# Nanobody design against a turtle pyrin domain

The site on this pyrin domain-containing protein from Durocryptodira poses a problem of mixed chemistry. Its helices set glutamates and lysines among small hydrophobic residues, with phenylalanines on an adjoining loop. A binder must cover the nonpolar surface while leaving the charged groups either water or a polar partner. All structures and outcomes here are model predictions, not experimental findings.

Target sequence: MSRKTPTDVLLQGLEDLAEQDFKKFIHKLPEFVFDDKPSIPWSKLEKADRIDAARLLKEHYGQESAVAVAIKIFSTLNLNNSAVKLEQEKETGKKIQSDSDS

Starting nanobody: QVQLVESGGGLVQPGGSLRLSCAASGFTFSVYSMGWFRQDPGKEREFVAALSWFEGVPAYADSVKGRFTISRDNAKNTLYLQMNNPKPEDTAVYYCARVIRVLGYIDESRAKYWGQGTQVTVSS

Predicted structure:
Amino acid sequence: MSRKTPTDVLLQGLEDLAEQDFKKFIHKLPEFVFDDKPSIPWSKLEKADRIDAARLLKEHYGQESAVAVAIKIFSTLNLNNSAVKLEQEKETGKKIQSDSDS
Amino acid sequence: QVQLVESGGGLVQPGGSLRLSCAASGFTFSVYSMGWFRQDPGKEREFVAALSWFEGVPAYADSVKGRFTISRDNAKNTLYLQMNNPKPEDTAVYYCARVIRVLGYIDESRAKYWGQGTQVTVSS
Repeated sequence: MSRKTPTDVLLQGLEDLAEQDFKKFIHKLPEFVFDDKPSIPWSKLEKADRIDAARLLKEHYGQESAVAVAIKIFSTLNLNNSAVKLEQEKETGKKIQSDSDS
Repeated sequence: QVQLVESGGGLVQPGGSLRLSCAASGFTFSVYSMGWFRQDPGKEREFVAALSWFEGVPAYADSVKGRFTISRDNAKNTLYLQMNNPKPEDTAVYYCARVIRVLGYIDESRAKYWGQGTQVTVSS
């Protein structure tokens, strides 16, 4: 099965981070406001690993928005290669069902 | 299912203004880049403007730069095109589309989420 779910895409993006970059990511989440939704409180993030973080983002923001939030935070942290890679996987995950007709 | 519905087209005089709207549904509007395209009869669709979901940075075709402004309202799931100082050569059917973040380029074979278009006619 070559197709990734939005949750798989998000988790892969977080797993690719070095530990120090993941810690920066986690500390940005309580400060992050997206689409008029309140941020995830620190109490839920304090001991979250990458699997927990992916789940919390999905539960809080929804599947599509969770990936988008991660991309924005990666860019804010100057993790630009990670942001570009995650954006490409976001678009590929959405486009596999639409195929390349022409 | 993804739906895009354009509105606001009509007849406008050169030097006037017109505002196009695109109502979006069936997807999380705020996390996708959007664009406007136009098509003259007998020609291929051409790029007009795009707005990235990421930082809200617009891109414009040279022919409309400084005259048209793309914007969005994520709370209303609506994309806009403000057409100031239109010229007769801006006459076309205008289409709203969900786009991949490649400014100035859309692969129509991959982008199947288009509206039905709205006619803009700029009197000569």

Numbering runs sequentially along each chain and follows no antibody scheme. Initially, the binder's CDR1 meets target Phe34, Glu64, Ala68 and Lys90, CDR2 lies around target Ile71 and Lys72, and CDR3 reaches target Glu87. Each variant is made from the running best and compared with it.

## CDR2 and CDR3 around target Glu87

With W53L and R101Y, the nanobody comes out ahead of the starting design in the prediction. Binder Leu53 keeps tryptophan's contacts with target Ile71 and Lys72 but gives up Ala68 and a hydrogen bond to Glu87. At binder position 101, a salt bridge to that glutamate becomes a backbone hydrogen bond.

Elsewhere, binder Ser33 gains a hydrogen bond to target Glu87, and binder Phe54 reaches target Phe32 and Phe34. This aromatic packing may outweigh the losses in CDR1, where Thr28 drops its backbone bond to target Glu64 and Val31 leaves target Phe34. Neither substitution can be credited alone, and both carry forward.

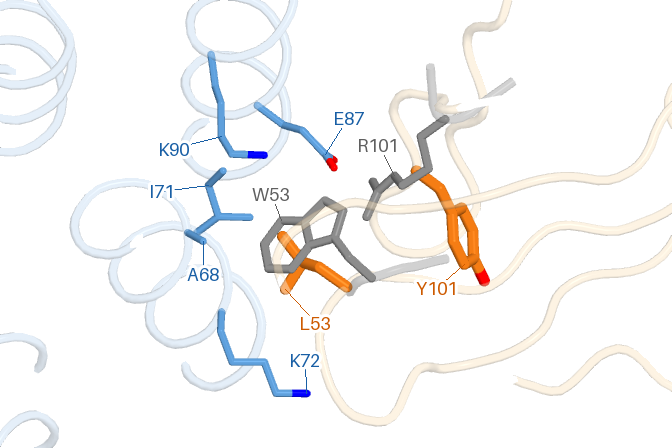
W53L and R101Y beside target Ala68, Ile71, Lys72, Glu87 and Lys90, with old side chains gray, new ones orange and target residues blue. Each close-up shows one of several predicted models, with close polar atoms joined by dashes; the description keeps to bonds found in a majority of the models.

## Target Ala68, Val84 and the loop phenylalanines

The predicted effect of V31D, L53W and Y101F is strongly negative. In the running best, binder Val31 rests against target Glu64 and Ala68, Leu53 against target Ile71 and Lys72, and Tyr101 bonds to target Glu87. The variant has no reliable placement, so its contacts are unknown. An aspartate near target Glu64 could be repelled, though the other substitutions may contribute.

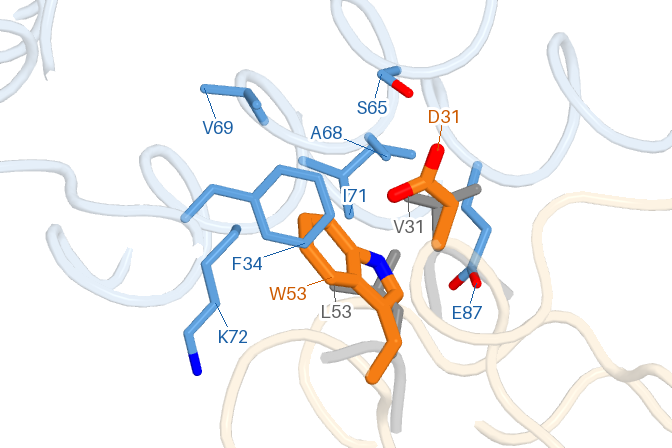
L53W and V31D laid onto the earlier pose, near target Phe34, Ala68, Ile71, Lys72 and Glu87.

A variant with V31A, Y105W and R110I is far less likely to bind, by the model, and finds no dependable pose. Alanine shortens binder Val31, while tryptophan removes the hydroxyl of binder Tyr105, a residue that touches target Val84 and hydrogen-bonds to Gln88. Binder Arg110 only grazes target Gln88, making the other substitutions likelier causes.

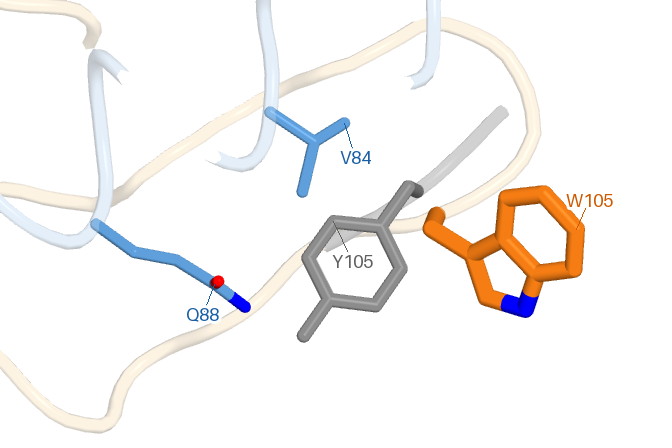
Y105W superimposed on the earlier pose, with target Val84 and Gln88.

Combining F54K, L103P and Y105N puts the design far behind in the prediction, with its position unresolved. Binder Phe54 had nestled among target Phe32, Phe34, Ala68, Val69 and Lys72, a largely nonpolar setting that probably suits lysine poorly. The other substitutions endanger binder Leu103's contact with target Asn80 and Tyr105's with target Val84 and Gln88.

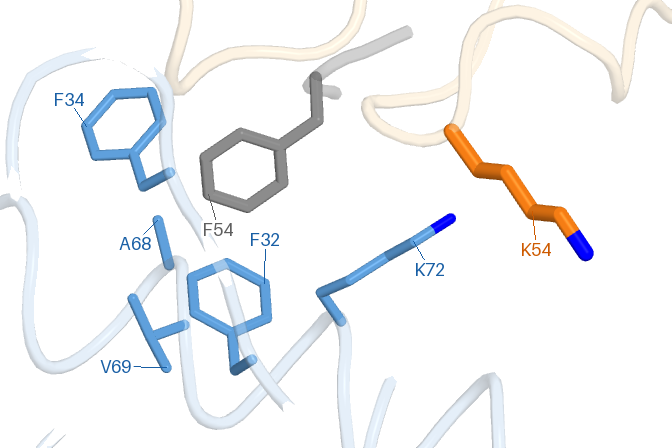
F54K laid onto the earlier pose among target Phe32, Phe34, Ala68, Val69 and Lys72.

## CDR1 and its neighboring loops

V31I and E55G together make the nanobody more likely to bind, by the model. Binder Ile31 retains valine's contacts with target Glu64 and Ala68 and its backbone bond to Lys90, and adds packing against target Ser65 and Lys90. Binder Glu55 had no stable partner, whereas Gly55 forms a backbone hydrogen bond to target Lys72.

Fuller packing and a more flexible backbone may both help, although target Glu64 loses a hydrogen bond from binder Thr28 and packing from binder Tyr32. Both substitutions join the running best.

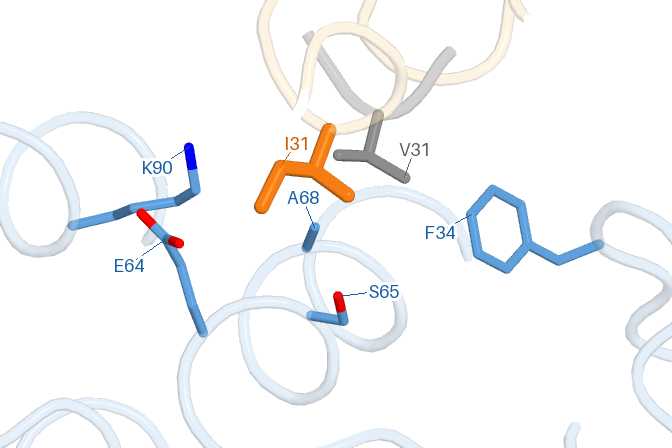
V31I with target Phe34, Glu64, Ser65, Ala68 and Lys90.

For S33Y with K112Y, the predicted effect is sharply negative, and no trustworthy complex emerges. Binder Ser33 had hydrogen-bonded to target Glu87, while binder Lys112 had no lasting contact. A tyrosine ring may not fit where the small serine sits, but the pair does not isolate that effect.

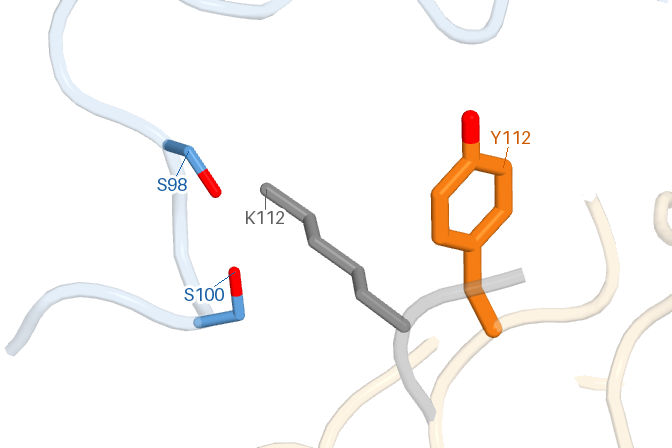
K112Y overlaid on the earlier pose, near target Ser98 and Ser100.

The variant carrying Y32F, F54G and Y105E falls far behind in the prediction and cannot be placed with confidence. Binder Tyr32 had hydrogen-bonded to target Glu64 and Lys94 while lying against Lys90 and Glu91, and phenylalanine lacks its hydroxyl. Glycine removes binder Phe54's ring altogether, and binder Glu105 brings charge to a position that touched target Val84. Any of these could be costly.

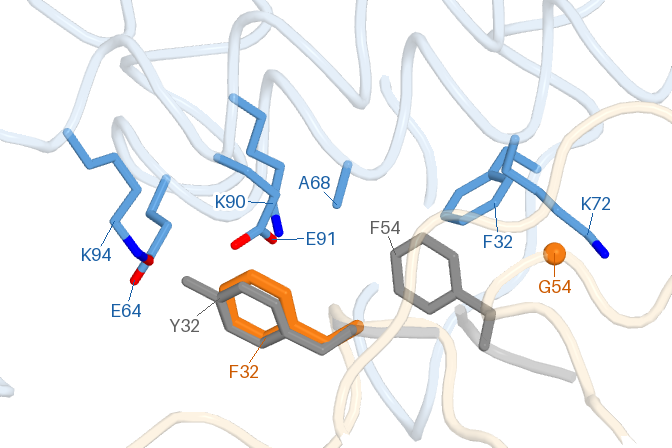
F54G and Y32F laid onto the earlier pose, with target Phe32, Glu64, Ala68, Lys72, Lys90, Glu91 and Lys94.

## CDR3 along the target's Val84 to Glu91 helix

R98S and Y101R leave the nanobody much less likely to bind, by the model, and without a settled pose. Serine cannot keep binder Arg98's salt bridge to target Glu91, though it removes a like charge near target Lys94. Arginine replaces binder Tyr101, which bonds to target Glu87. Since the starting design accommodates Arg101, the lost bridge is a plausible contributor.

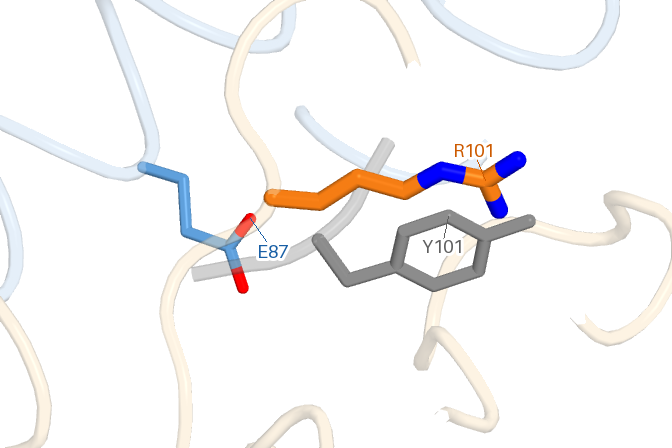
Y101R superimposed on the earlier pose beside target Glu87.

Introducing Y101E and V102E has a large negative predicted effect. Binder Tyr101 had made its backbone bond to target Glu87, and binder Val102 had covered target Asn80, Ala83 and Val84. No reliable new contacts are available, but added carboxylates would probably be unwelcome beside a glutamate and a mostly nonpolar patch.

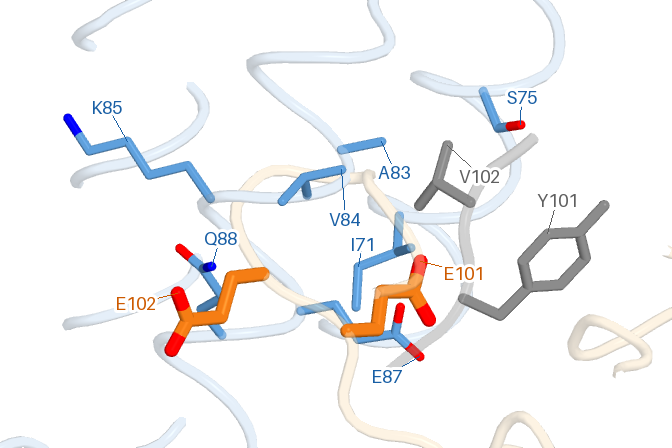
V102E and Y101E laid onto the earlier pose, near target Ala83, Val84, Lys85, Glu87 and Gln88.

## The rim of the interface

With S30W and G55Y, the design comes out far behind in the prediction. Binder Trp30 packs against target Phe34, which serine only brushed, but binder Tyr55 loses glycine's backbone bond to target Lys72 and finds no steady replacement. The pose shifts, and binder Ile100, Tyr101 and Val102 lose contacts with target Gln88, Glu87 and Asn80, respectively. Bulk on one side may be pulling CDR3 out of place on the other.

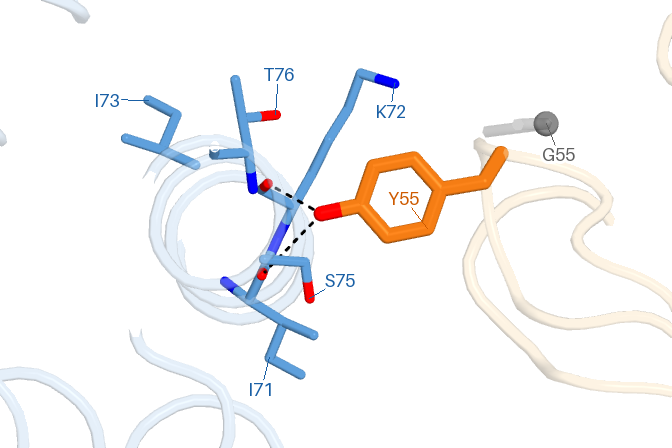
G55Y with target Ile71, Lys72, Ile73, Ser75 and Thr76.

The predicted effect of G104P, I106P and R110Y is positive. Binder positions 104 and 106 have no steady target contact before or after, and Tyr110 skims target Gln88 where arginine skimmed Gln88 and Thr92. Binder Gly55 loses its bond to target Lys72, and binder Val102 leaves target Asn80 and Ala83.

The contacts do not explain the gain. Prolines restrict the backbone and might hold CDR3 in a useful shape, but that is an inference. All three substitutions carry forward.

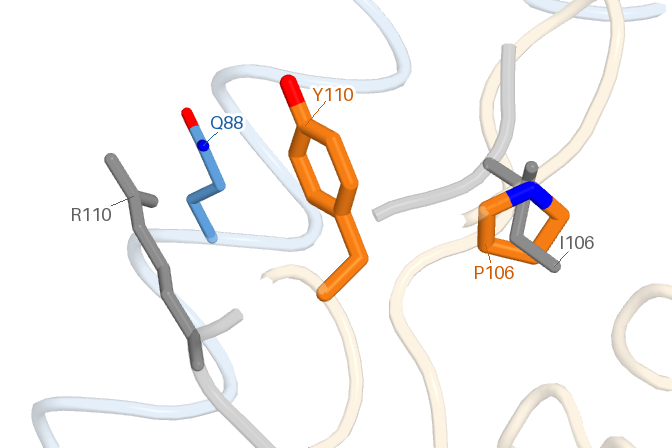
R110Y and I106P near target Gln88, with the old binder laid onto the new pose.

## The center, from target Ile71 to Glu91

Y32L, I100V and Y101E yield a variant that is far less likely to bind, by the model, and has no clear placement. Leucine cannot reproduce binder Tyr32's hydrogen bond to target Glu64, and valine shortens binder Ile100, which lay against target Glu87, Gln88 and Glu91. Binder Glu101 again risks repulsion from target Glu87.

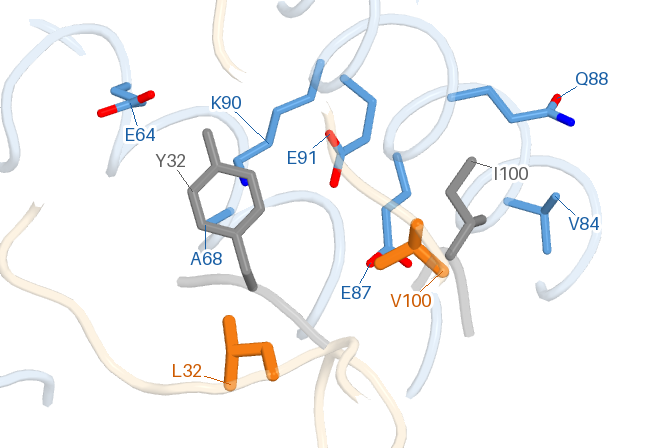
I100V and Y32L overlaid on the earlier pose, with target Glu64, Glu87, Gln88, Lys90 and Glu91.

Together, I31V, L53W and Y101D land far behind in the prediction, leaving the pose uncertain. They trim binder Ile31 beside target Ser65 and Lys90, enlarge binder Leu53 over target Ala68, Ile71 and Lys72, and put an acid near target Glu87. Val31 and Trp53 both make contacts in the starting nanobody, which casts suspicion on the aspartate, although undoing earlier substitutions may also matter.

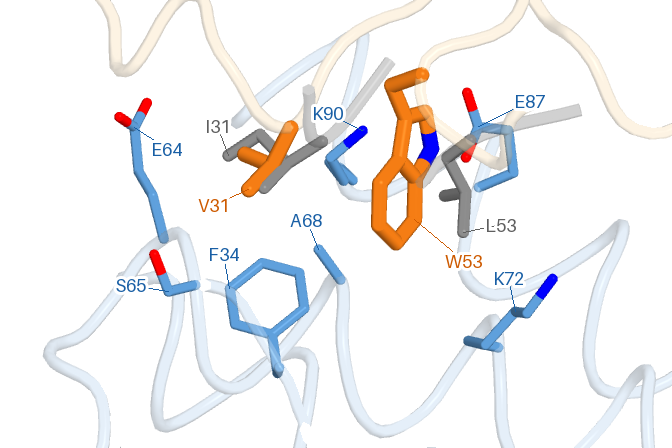
I31V and L53W with target Phe34, Glu64, Ser65, Ala68, Lys72, Glu87 and Lys90.

For F54L, Y101G and V102I, the predicted effect is heavily negative, and the nanobody adopts a different pose. Binder Leu54 sits against target Ile71, Ser75, Ala83 and Glu87, away from the loop phenylalanines. Binder Gly101 loses the bond to target Glu87 and only grazes Glu91 and Lys94, while binder position 102 moves from target Val84 to Glu91. The removed aromatic rings may help set the nanobody's orientation.

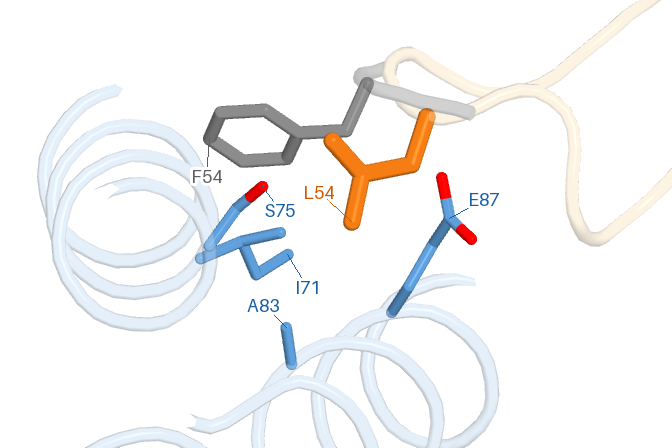
F54L near target Ile71, Ser75, Ala83 and Glu87, with the old binder laid onto the new pose.

A variant with L53V and V102I comes out behind in the prediction. Binder Val53 touches the same target residues as leucine, Ile102 adds target Gln88 to Val84, and binder Leu103 also reaches that valine. However, binder Arg98 loses its salt bridge to target Glu91, and binder Tyr32 and Ile100 lose packing against target Lys90 and Glu87, respectively. Even conservative changes of shape appear able to disturb contacts elsewhere.

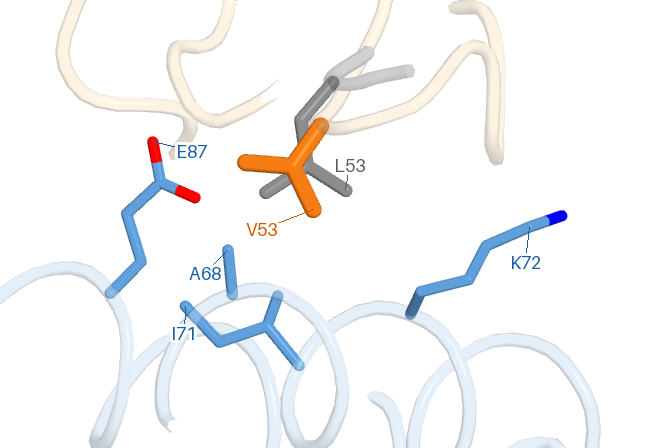
L53V with target Ala68, Ile71, Lys72 and Glu87.

Pairing I31V with L53S makes the design much less likely to bind, by the model, with no convincing pose. Valine offers less surface than binder Ile31 to target Ser65 and Lys90, and serine replaces binder Leu53's hydrocarbon over target Ala68, Ile71 and Lys72. Because earlier running bests accommodate Val31, the small polar serine is the likelier cause.

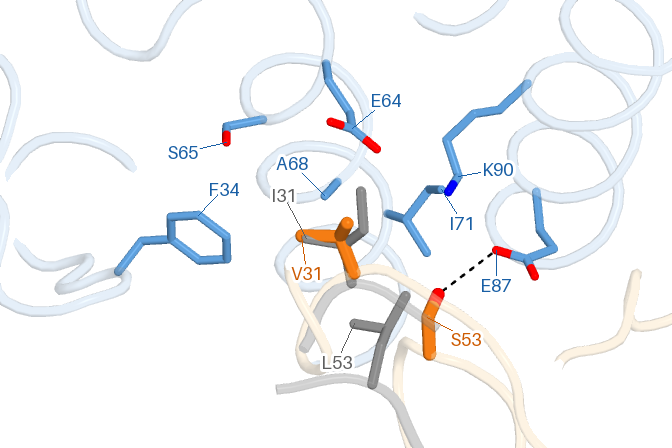
I31V and L53S with target Phe34, Glu64, Ser65, Ala68, Ile71, Glu87 and Lys90.

## The whole interface

The overall best carries V31I, W53L, E55G, R101Y, G104P, I106P and R110Y. It comes out far ahead of the starting nanobody in the prediction, with a confidently modelled interface.

Final sequence: QVQLVESGGGLVQPGGSLRLSCAASGFTFSIYSMGWFRQDPGKEREFVAALSLFGGVPAYADSVKGRFTISRDNAKNTLYLQMNNPKPEDTAVYYCARVIYVLPYPDESYAKYWGQGTQVTVSS

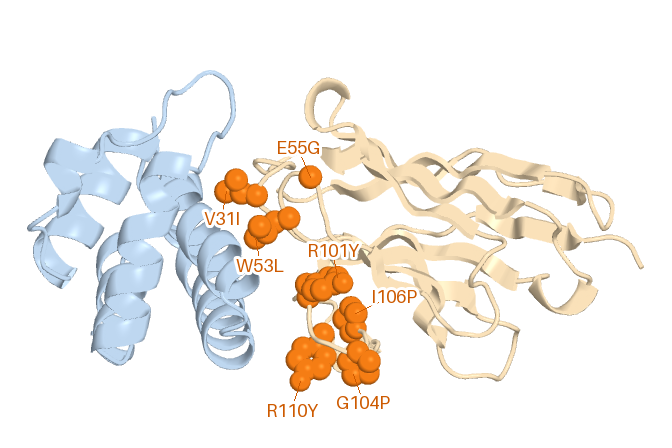
The final complex, with the target pale blue, the binder pale orange and side chains that differ from the start as orange spheres.

The predictions favor a binder that lays hydrophobic side chains around target Ala68: isoleucine at binder position 31, leucine at 53, and phenylalanine at 54 reaching target Phe32 and Phe34. Binder Ile100 and Val102 extend the packing along the target helix from Val84 to Glu91. The target's glutamates take polar partners from the binder, with Tyr32 serving Glu64, Ser33 and Tyr101 serving Glu87, and Arg98 bridging to Glu91, whose backbone also bonds to binder Lys112. Glycine at binder position 55, prolines at 104 and 106 and tyrosine at 110 accompany gains, though none is tested alone.

The predictions disfavor combinations that put acids at binder positions 31, 101 or 102, remove the ring at 54, move away from leucine at 53, add bulk at 33 or 55, or sacrifice the polar contacts of binder Tyr32 and Arg98.